# Substitutions in a minibinder against Hirsutella EthD

The target was the ethyl tert-butyl ether degradation protein EthD from Hirsutella, or possibly one domain of it.

Target sequence: MPAIVMITYARSPDLQFNHSHYYSTHMPLCNQKWAKYGFQSWDVVEMTEDSPYALMCVMRWTSMEAYQKAMQEEGAEIMADIKNFTNVRPVALKGTVKEQWSAGK

Starting minibinder sequence: MEDSIEQVFENLLEYLEERNASPEDIEWTLGSMADQFGVDGSINYEERRELIGGKQYDKAIKLLAALVRRKQQ

Structure prediction before any mutation:
Amino acid sequence: MPAIVMITYARSPDLQFNHSHYYSTHMPLCNQKWAKYGFQSWDVVEMTEDSPYALMCVMRWTSMEAYQKAMQEEGAEIMADIKNFTNVRPVALKGTVKEQWSAGK
Amino acid sequence: MEDSIEQVFENLLEYLEERNASPEDIEWTLGSMADQFGVDGSINYEERRELIGGKQYDKAIKLLAALVRRKQQ
Repeated sequence: MPAIVMITYARSPDLQFNHSHYYSTHMPLCNQKWAKYGFQSWDVVEMTEDSPYALMCVMRWTSMEAYQKAMQEEGAEIMADIKNFTNVRPVALKGTVKEQWSAGK
Repeated sequence: MEDSIEQVFENLLEYLEERNASPEDIEWTLGSMADQFGVDGSINYEERRELIGGKQYDKAIKLLAALVRRKQQ
């Protein structure tokens, strides 16, 4: 079953987030390292002000097992890069897709 | 299974040590990896910080792995 992994960055007065590094280095690194593990797509979402999260990356995977394998085998460099763009520990919200609908598809 | 959880943390630690990461950065990053498993990586922070400062990494990783196993049960 397809999996969704949402990487969240909590909003706080002390939040530091380097968007240039995130878009130009971190996310391309994820693409490079995880392409062979069923990593399908991502969206980086700038959250509305009423959200407890400032930013969220929504990742799509062929399965939860694919995500877990990618993290185990090629996660170290990606995790080590986090301190280069933020001072917030991201929290991952994960699940499998049980139902889906799309307009015009 | 038990080896798989510790191996994830051990791989990250090995990467960080190769880059001469500070004890503070090692603790922060291992805690962040625990957060990716859906556990609160700040639990046991003071004990884990002391273990990492003393280079008792196997003990620090066992604390993190125990949190992950408890959450997954």

All structures, and all judgements of whether a substitution strengthened, weakened or preserved binding, were computed rather than measured.

## Round 1: D25Y and W28D

The starting design served as the first template, meaning the best design so far. With D25Y and W28D in its second helix, it was expected to be a far weaker binder. Binder W28 had rested against target I82, K83, N87, V88 and R89, and binder D25 against target K83. The variant could not be placed reliably on the target. Exchanging a broad aromatic ring for a small carboxylate was the likelier cause, although D25Y may have contributed.

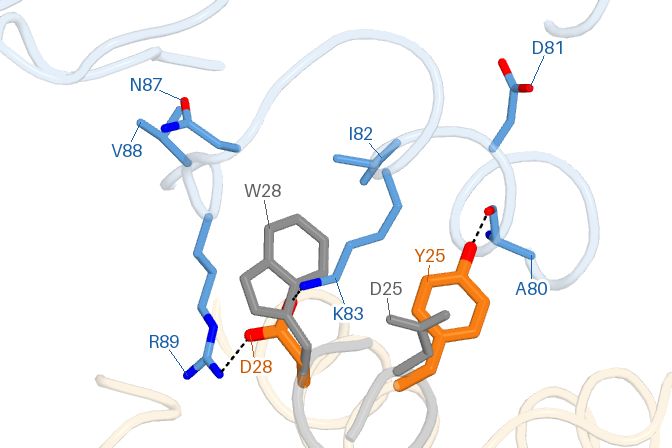
W28D and D25Y near target I82, K83, V88 and R89, with old side chains in gray, new ones in orange and target residues in blue. Only one of the repeated predictions is pictured each time, with dashes for its possible hydrogen bonds; the text goes by what most predictions agree on, which may be fewer bonds.

## Round 2: S32W and R48W

S32W in helix 2, together with R48W in helix 3, was predicted to be very harmful. Binder S32 had touched target R89, while binder R48 had held a like charge near it. Any relief of that repulsion was not enough, as no dependable complex emerged. Tryptophan may have been too bulky for position 32, but the two effects were not separated.

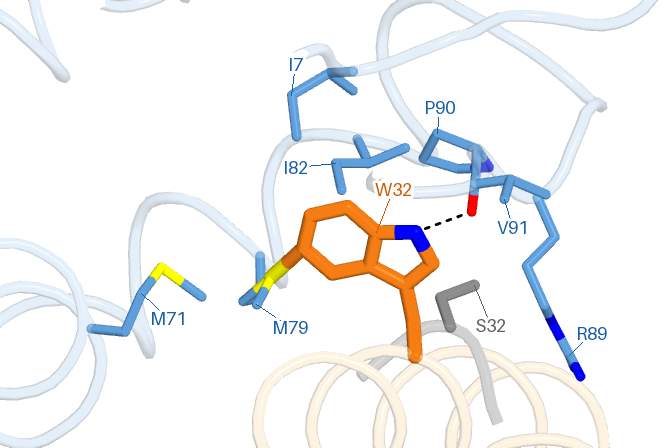
S32W beside target M79, I82, R89 and P90.

## Round 3: V8M

The modelled interface improved with V8M in helix 1. Both side chains lay against target Q72, and the contact changes occurred elsewhere. Binder S32 and the backbone of G31 gained hydrogen bonds to target R89, and binder M33 reached target G75. Binder E27 lost its salt bridge to target R89, while Y15 and W28 lost target A76 and N87, respectively. The longer, flexible methionine may have let the helices settle differently. V8M entered the template.

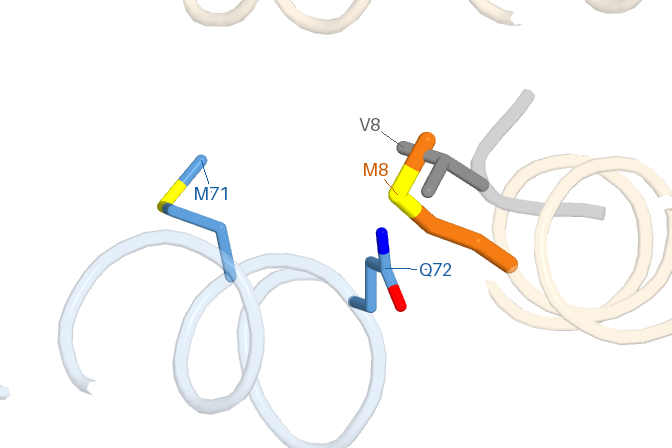
V8M with target M71 and Q72.

## Round 4: S32A and Q36M

The variant carrying S32A and Q36M in helix 2 was expected to be a stronger binder. Binder A32 still touched target R89, without the serine's hydrogen bond. Binder M36 gave up hydrogen bonds to target P90 and K94, kept contact with M71 and M79, and settled against P90, V91 and A92, its backbone bonding to target Y67. Binder I5 also reached target Q72.

A flexible nonpolar side chain plausibly suited this largely hydrophobic patch better than an amide, though neither substitution was tested alone. Both were carried forward.

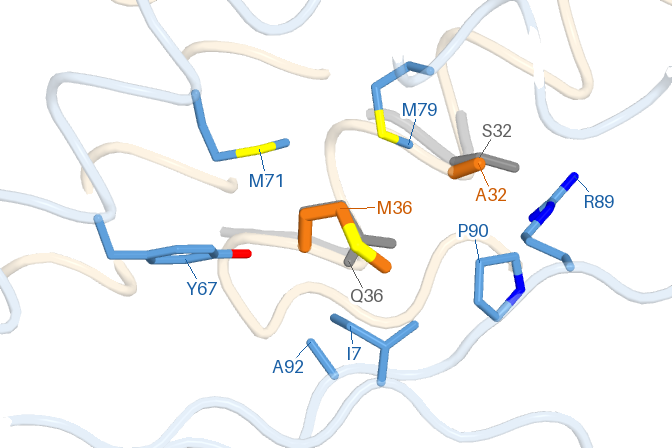
Q36M and S32A among target Y67, M71, M79, R89, P90 and A92.

## Round 5: A32E and M36F

A32E and M36F, at the same helix 2 positions, were predicted to be harmful. Binder E32 formed a salt bridge with target R89, and binder F36 reached target I7 while losing V91. Binder D35 also gained a hydrogen bond to the backbone of target A92. These mostly favorable contacts did not explain the result. Partly burying a charge or accommodating a rigid ring may have carried a cost.

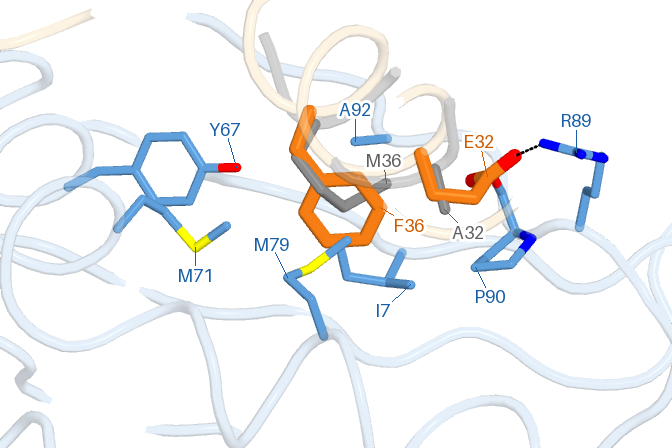
M36F and A32E with target I7, M71, M79, R89 and P90.

## Round 6: E27K

With E27K in helix 2, the modelled interface deteriorated. Binder E27 had only grazed target R89 in the template, and K27 made no lasting contact with the target. Because charges act at a distance, replacing an acid with a base near that arginine may have turned a mild attraction into repulsion.

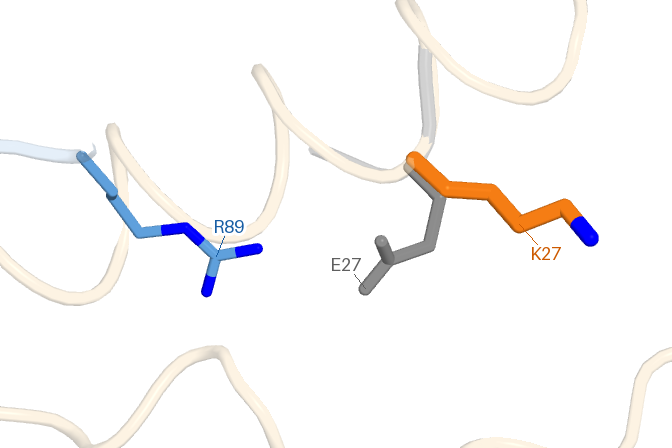
E27K and target R89.

## Round 7: L12F and M36D

Combining L12F in helix 1 with M36D in helix 2 was expected to give a much weaker binder. Binder L12 had covered target A76 and M79, and binder M36 had occupied the patch around target M71, M79 and P90. No trustworthy binding arrangement was found for the variant. Aspartate would probably pay heavily for shedding water in that patch, and the larger phenylalanine may have added crowding.

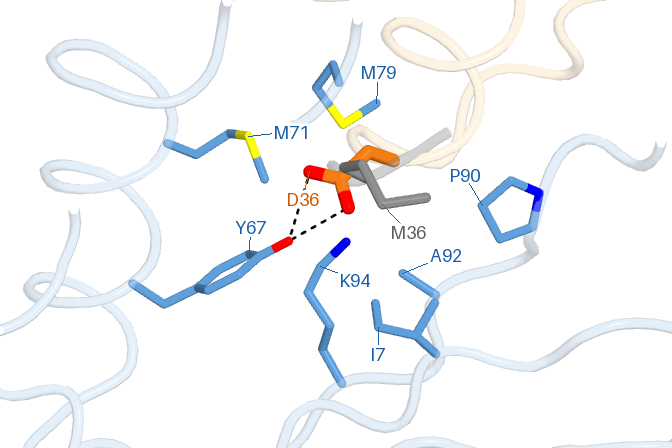
M36D amid target I7, Y67, M71, M79, P90 and A92.

## Round 8: D25N and F37V

The helix 2 pair D25N and F37V was predicted to be harmful. Binder N25 stayed against target K83 but lacked the aspartate's salt bridge. Binder F37 had spanned target Q68, M71 and Q72, whereas V37 reached only M71, and binder I5 lost target Q72. Reduced coverage by the short valine was a plausible cause, with the share due to the lost charge unresolved.

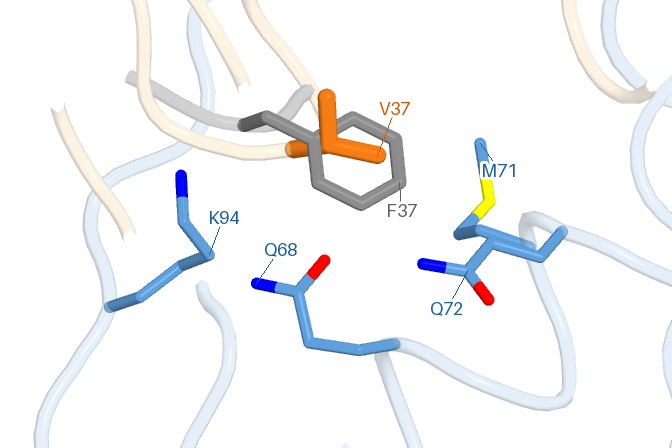
F37V facing target Q68, M71 and Q72.

## Round 9: M33R

M33R in helix 2 was predicted to be severely harmful. Binder M33 had nestled against target M71, G75 and M79, and the arginine variant had no reliably modelled position on the target. A surface of methionines and glycine offers little to compensate a buried positive charge, which probably accounted for the loss.

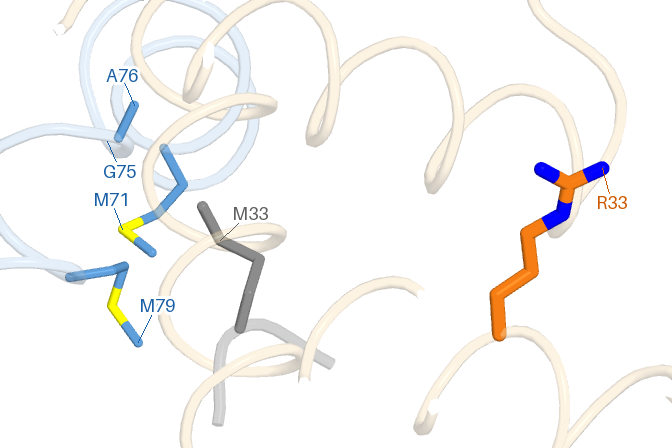
M33R, laid onto the template's pose, with target M71, G75, A76 and M79.

## Round 10: L16F

The modelled interface deteriorated sharply with L16F in helix 1. Leucine and phenylalanine both touched target A80, so the contacts alone gave no explanation. The wider, rigid ring may have fitted poorly against the target helix or disturbed the binder's own packing.

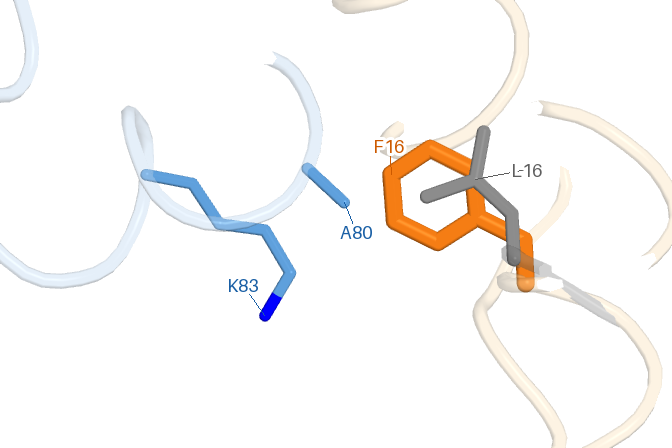
L16F near target A80 and K83.

## Round 11: Q72S

With Q72S in its fourth helix, the design was expected to be a weaker binder. Binder Q72 had brushed target Q68 and Q72, whereas the shorter serine held no persistent contact. Binder I5 and F37 also lost touch with target Q72, suggesting that a long side chain here helped support neighboring parts of the interface.

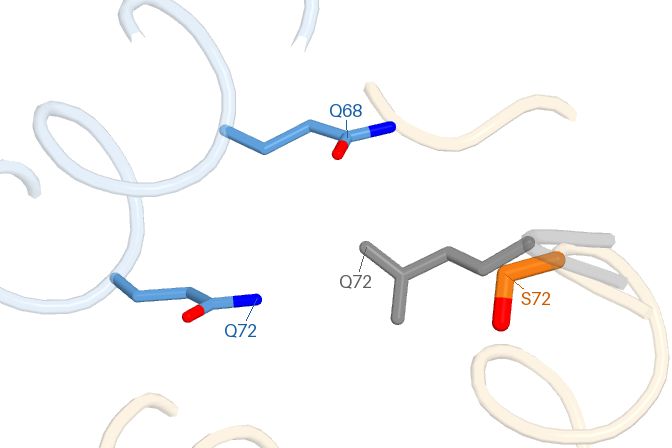
Binder Q72S opposite target Q68 and Q72.

## Round 12: L12H and Q72M

L12H in helix 1 and Q72M in helix 4 were together predicted to be very harmful. Binder H12 kept the leucine's contacts with target A76 and M79, added G75 and hydrogen-bonded to the A76 backbone. Binder M72 leaned on target Q68. The added contacts did not account for the outcome. A polar ring may have been costly on this nonpolar surface, although its effect was not isolated.

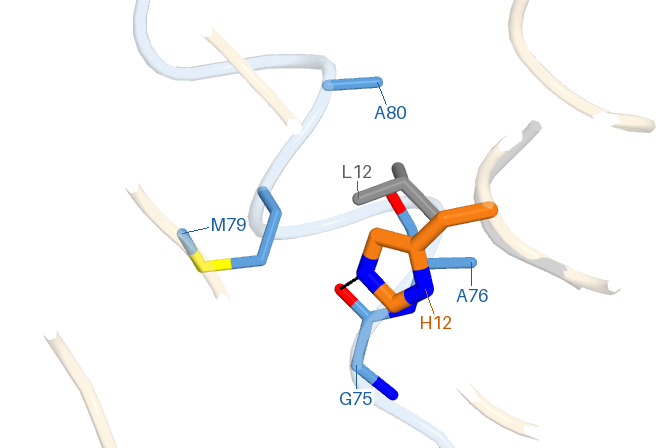
L12H against target G75, A76, M79 and A80.

## Round 13: L12G and G38S

After L12G in helix 1 and G38S in the loop following helix 2, the modelled interface deteriorated greatly. Binder G12 lost target M79 and scarcely reached A76, while binder S38 gained a hydrogen bond to target K94. Nearby packing shifted, with binder L16 losing target A80 and binder M33 moving from target G75 to A76. Glycine probably left a gap and may have loosened the helix, though G38S could not be cleared of blame.

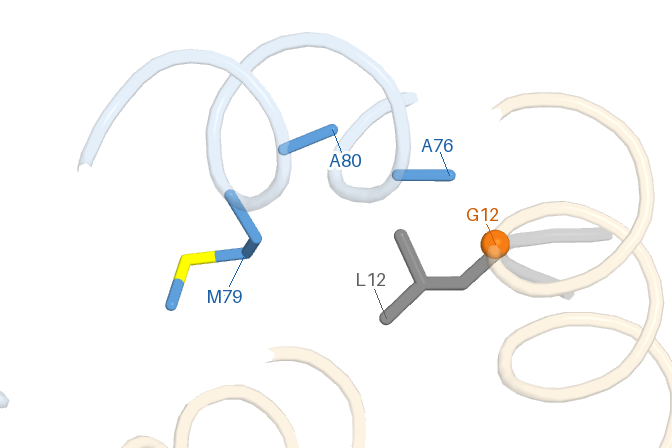
L12G with target A76, M79 and A80.

## Round 14: A32L and F37I

A32L and F37I in helix 2 were expected to make a weaker binder. Binder L32 extended beyond target R89 to M79 and P90, but binder W28 lost target V88. Binder I37 kept target M71 and made a backbone hydrogen bond to Q68, without the ring's packing against Q68 and Q72. Crowding at position 32 or poorer coverage at position 37 could have been responsible.

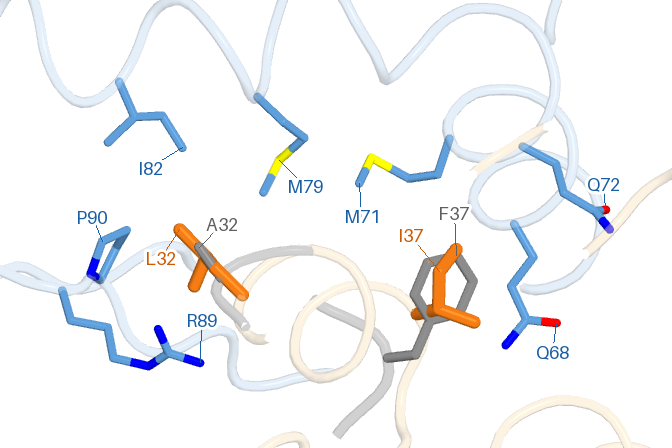
F37I and A32L beside target Q68, M71, Q72, M79, R89 and P90.

## Round 15: S4A and D40E

S4A in helix 1, paired with D40E in the loop after helix 2, was predicted to be helpful. Binder residue 4 only skimmed target Q72 before and after, and neither acid at position 40 held a stable target contact. Elsewhere, binder D35 gained contact with target V91 and a hydrogen bond to the A92 backbone, while binder I5 lost target Q72. The benefit seemed indirect, perhaps arising from alanine's preference for helices or an adjustment of the loop. Both substitutions joined the template.

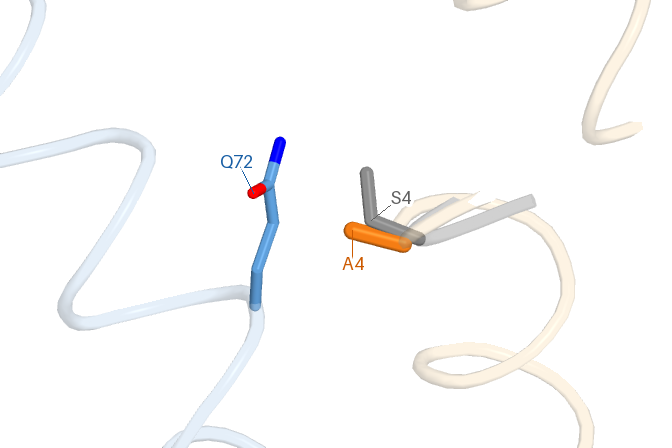
S4A near target Q72.

## Round 16: D25E and Q72I

D25E in helix 2 and Q72I in helix 4 were predicted to be harmless, with no clear benefit. Binder E25 touched target K83 without the former salt bridge, binder I72 sat more fully against target Q68, and binder L12 reached target A80. Either the added packing offset the lost bridge or neither mattered much. The template was retained.

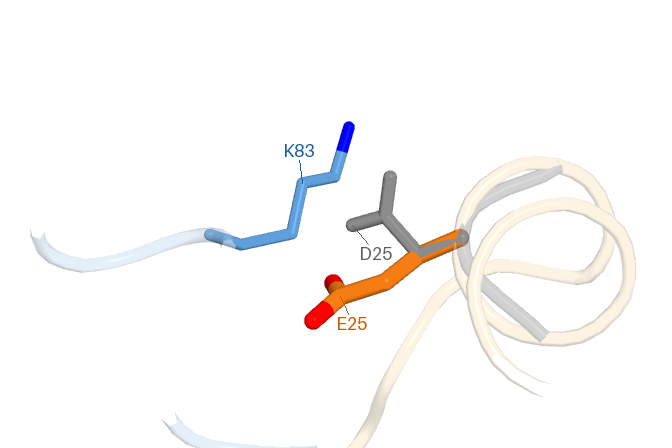
D25E beside target K83.

## Round 17: A4S and D35S

The modelled interface held about level with A4S in helix 1 and D35S in helix 2. Binder residue 4 remained at the fringe of target Q72. Binder S35 hydrogen-bonded to the backbone of target P90 instead of A92, and contact with target V91 passed to binder M36. This stretch of target backbone seemed able to accept either small polar partner. Neither substitution was kept.

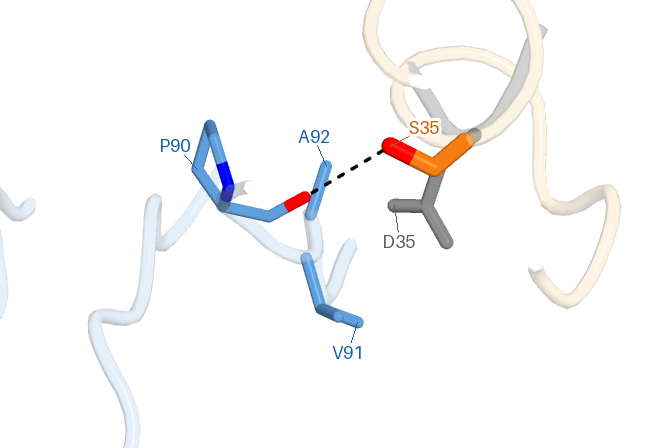
D35S alongside target P90, V91 and A92.

## Round 18: M33L

The helix 2 variant M33L was expected to be a weaker binder. Leucine retained target M79 but lost the methionine's contacts with target M71 and G75. Hydrophobicity alone therefore appeared insufficient, and the site probably favored the reach and flexibility of an unbranched side chain.

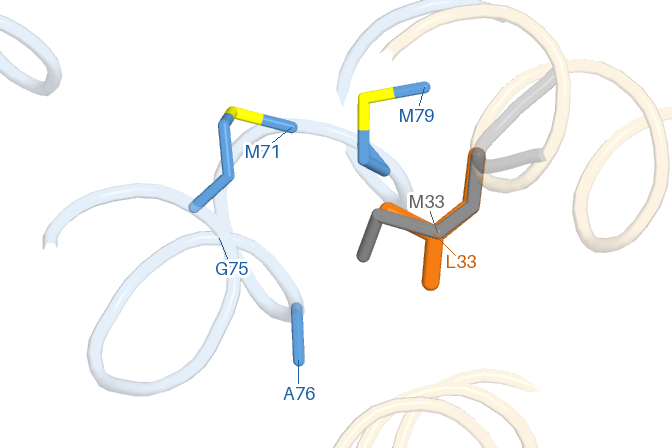
M33L with target M71, G75 and M79.

## Round 19: M33L and Y45K

M33L in helix 2, combined with Y45K in helix 3, was predicted to be harmful. Binder L33 again reached only target M79, and neither residue at position 45 engaged the target consistently. Binder D35 traded its contacts with target V91 and A92 for a salt bridge to R89. Since M33L had been unfavorable alone, it probably explained much of this result.

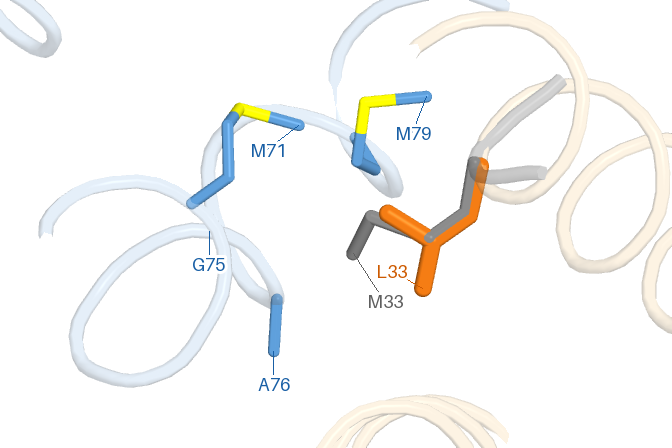
M33L facing target M71, G75, A76 and M79.

## The final template

The best design came from round 15 and carried S4A, V8M, S32A, Q36M and D40E. It was expected to be a far stronger binder than the starting design, and its interface was modelled with confidence.

Final sequence: MEDAIEQMFENLLEYLEERNASPEDIEWTLGAMADMFGVEGSINYEERRELIGGKQYDKAIKLLAALVRRKQQ

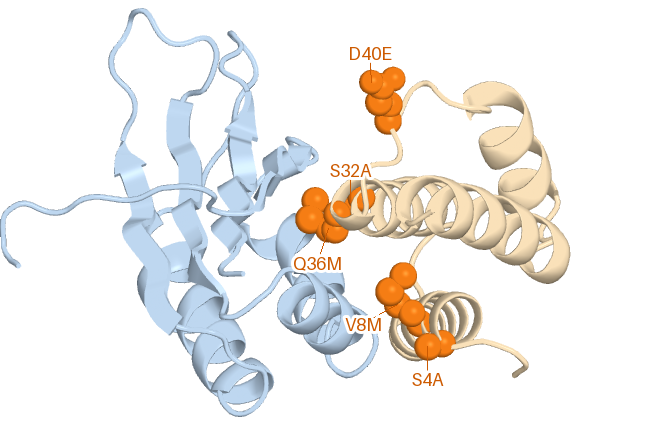
The final complex, with the target in pale blue, the binder in pale orange and side chains differing from the start as orange spheres.

## What the predictions favored

The predictions favored a nonpolar center on binder helix 2, with flexible M33 against target M71, G75 and M79, M36 extending to target P90 and A92, and aromatic F37 across target Q68, M71 and Q72. Binder W28 covered the region around target I82 and R89, with small A32 next to it. On helix 1, they favored methionine at position 8 and leucines at 12 and 16, facing target Q72, A76 and A80, respectively. The evidence was clearest for positions 8, 16 and 33, which were changed alone.

Polar contacts appeared more adaptable. Binder D25 paired with target K83 and binder D35 with the backbone of target A92, but glutamate at 25 and serine at 35 were tolerated in the pairs tried.

The predictions disfavored arginine or leucine at binder position 33, phenylalanine at 16, lysine at 27 near target R89, and serine at 72. Paired substitutions also argued, less directly, against aspartate at 28 or 36, bulk at 32, smaller side chains at 37 and replacing L12. An added hydrogen bond or salt bridge did not rescue the variants that disturbed the modelled nonpolar fit.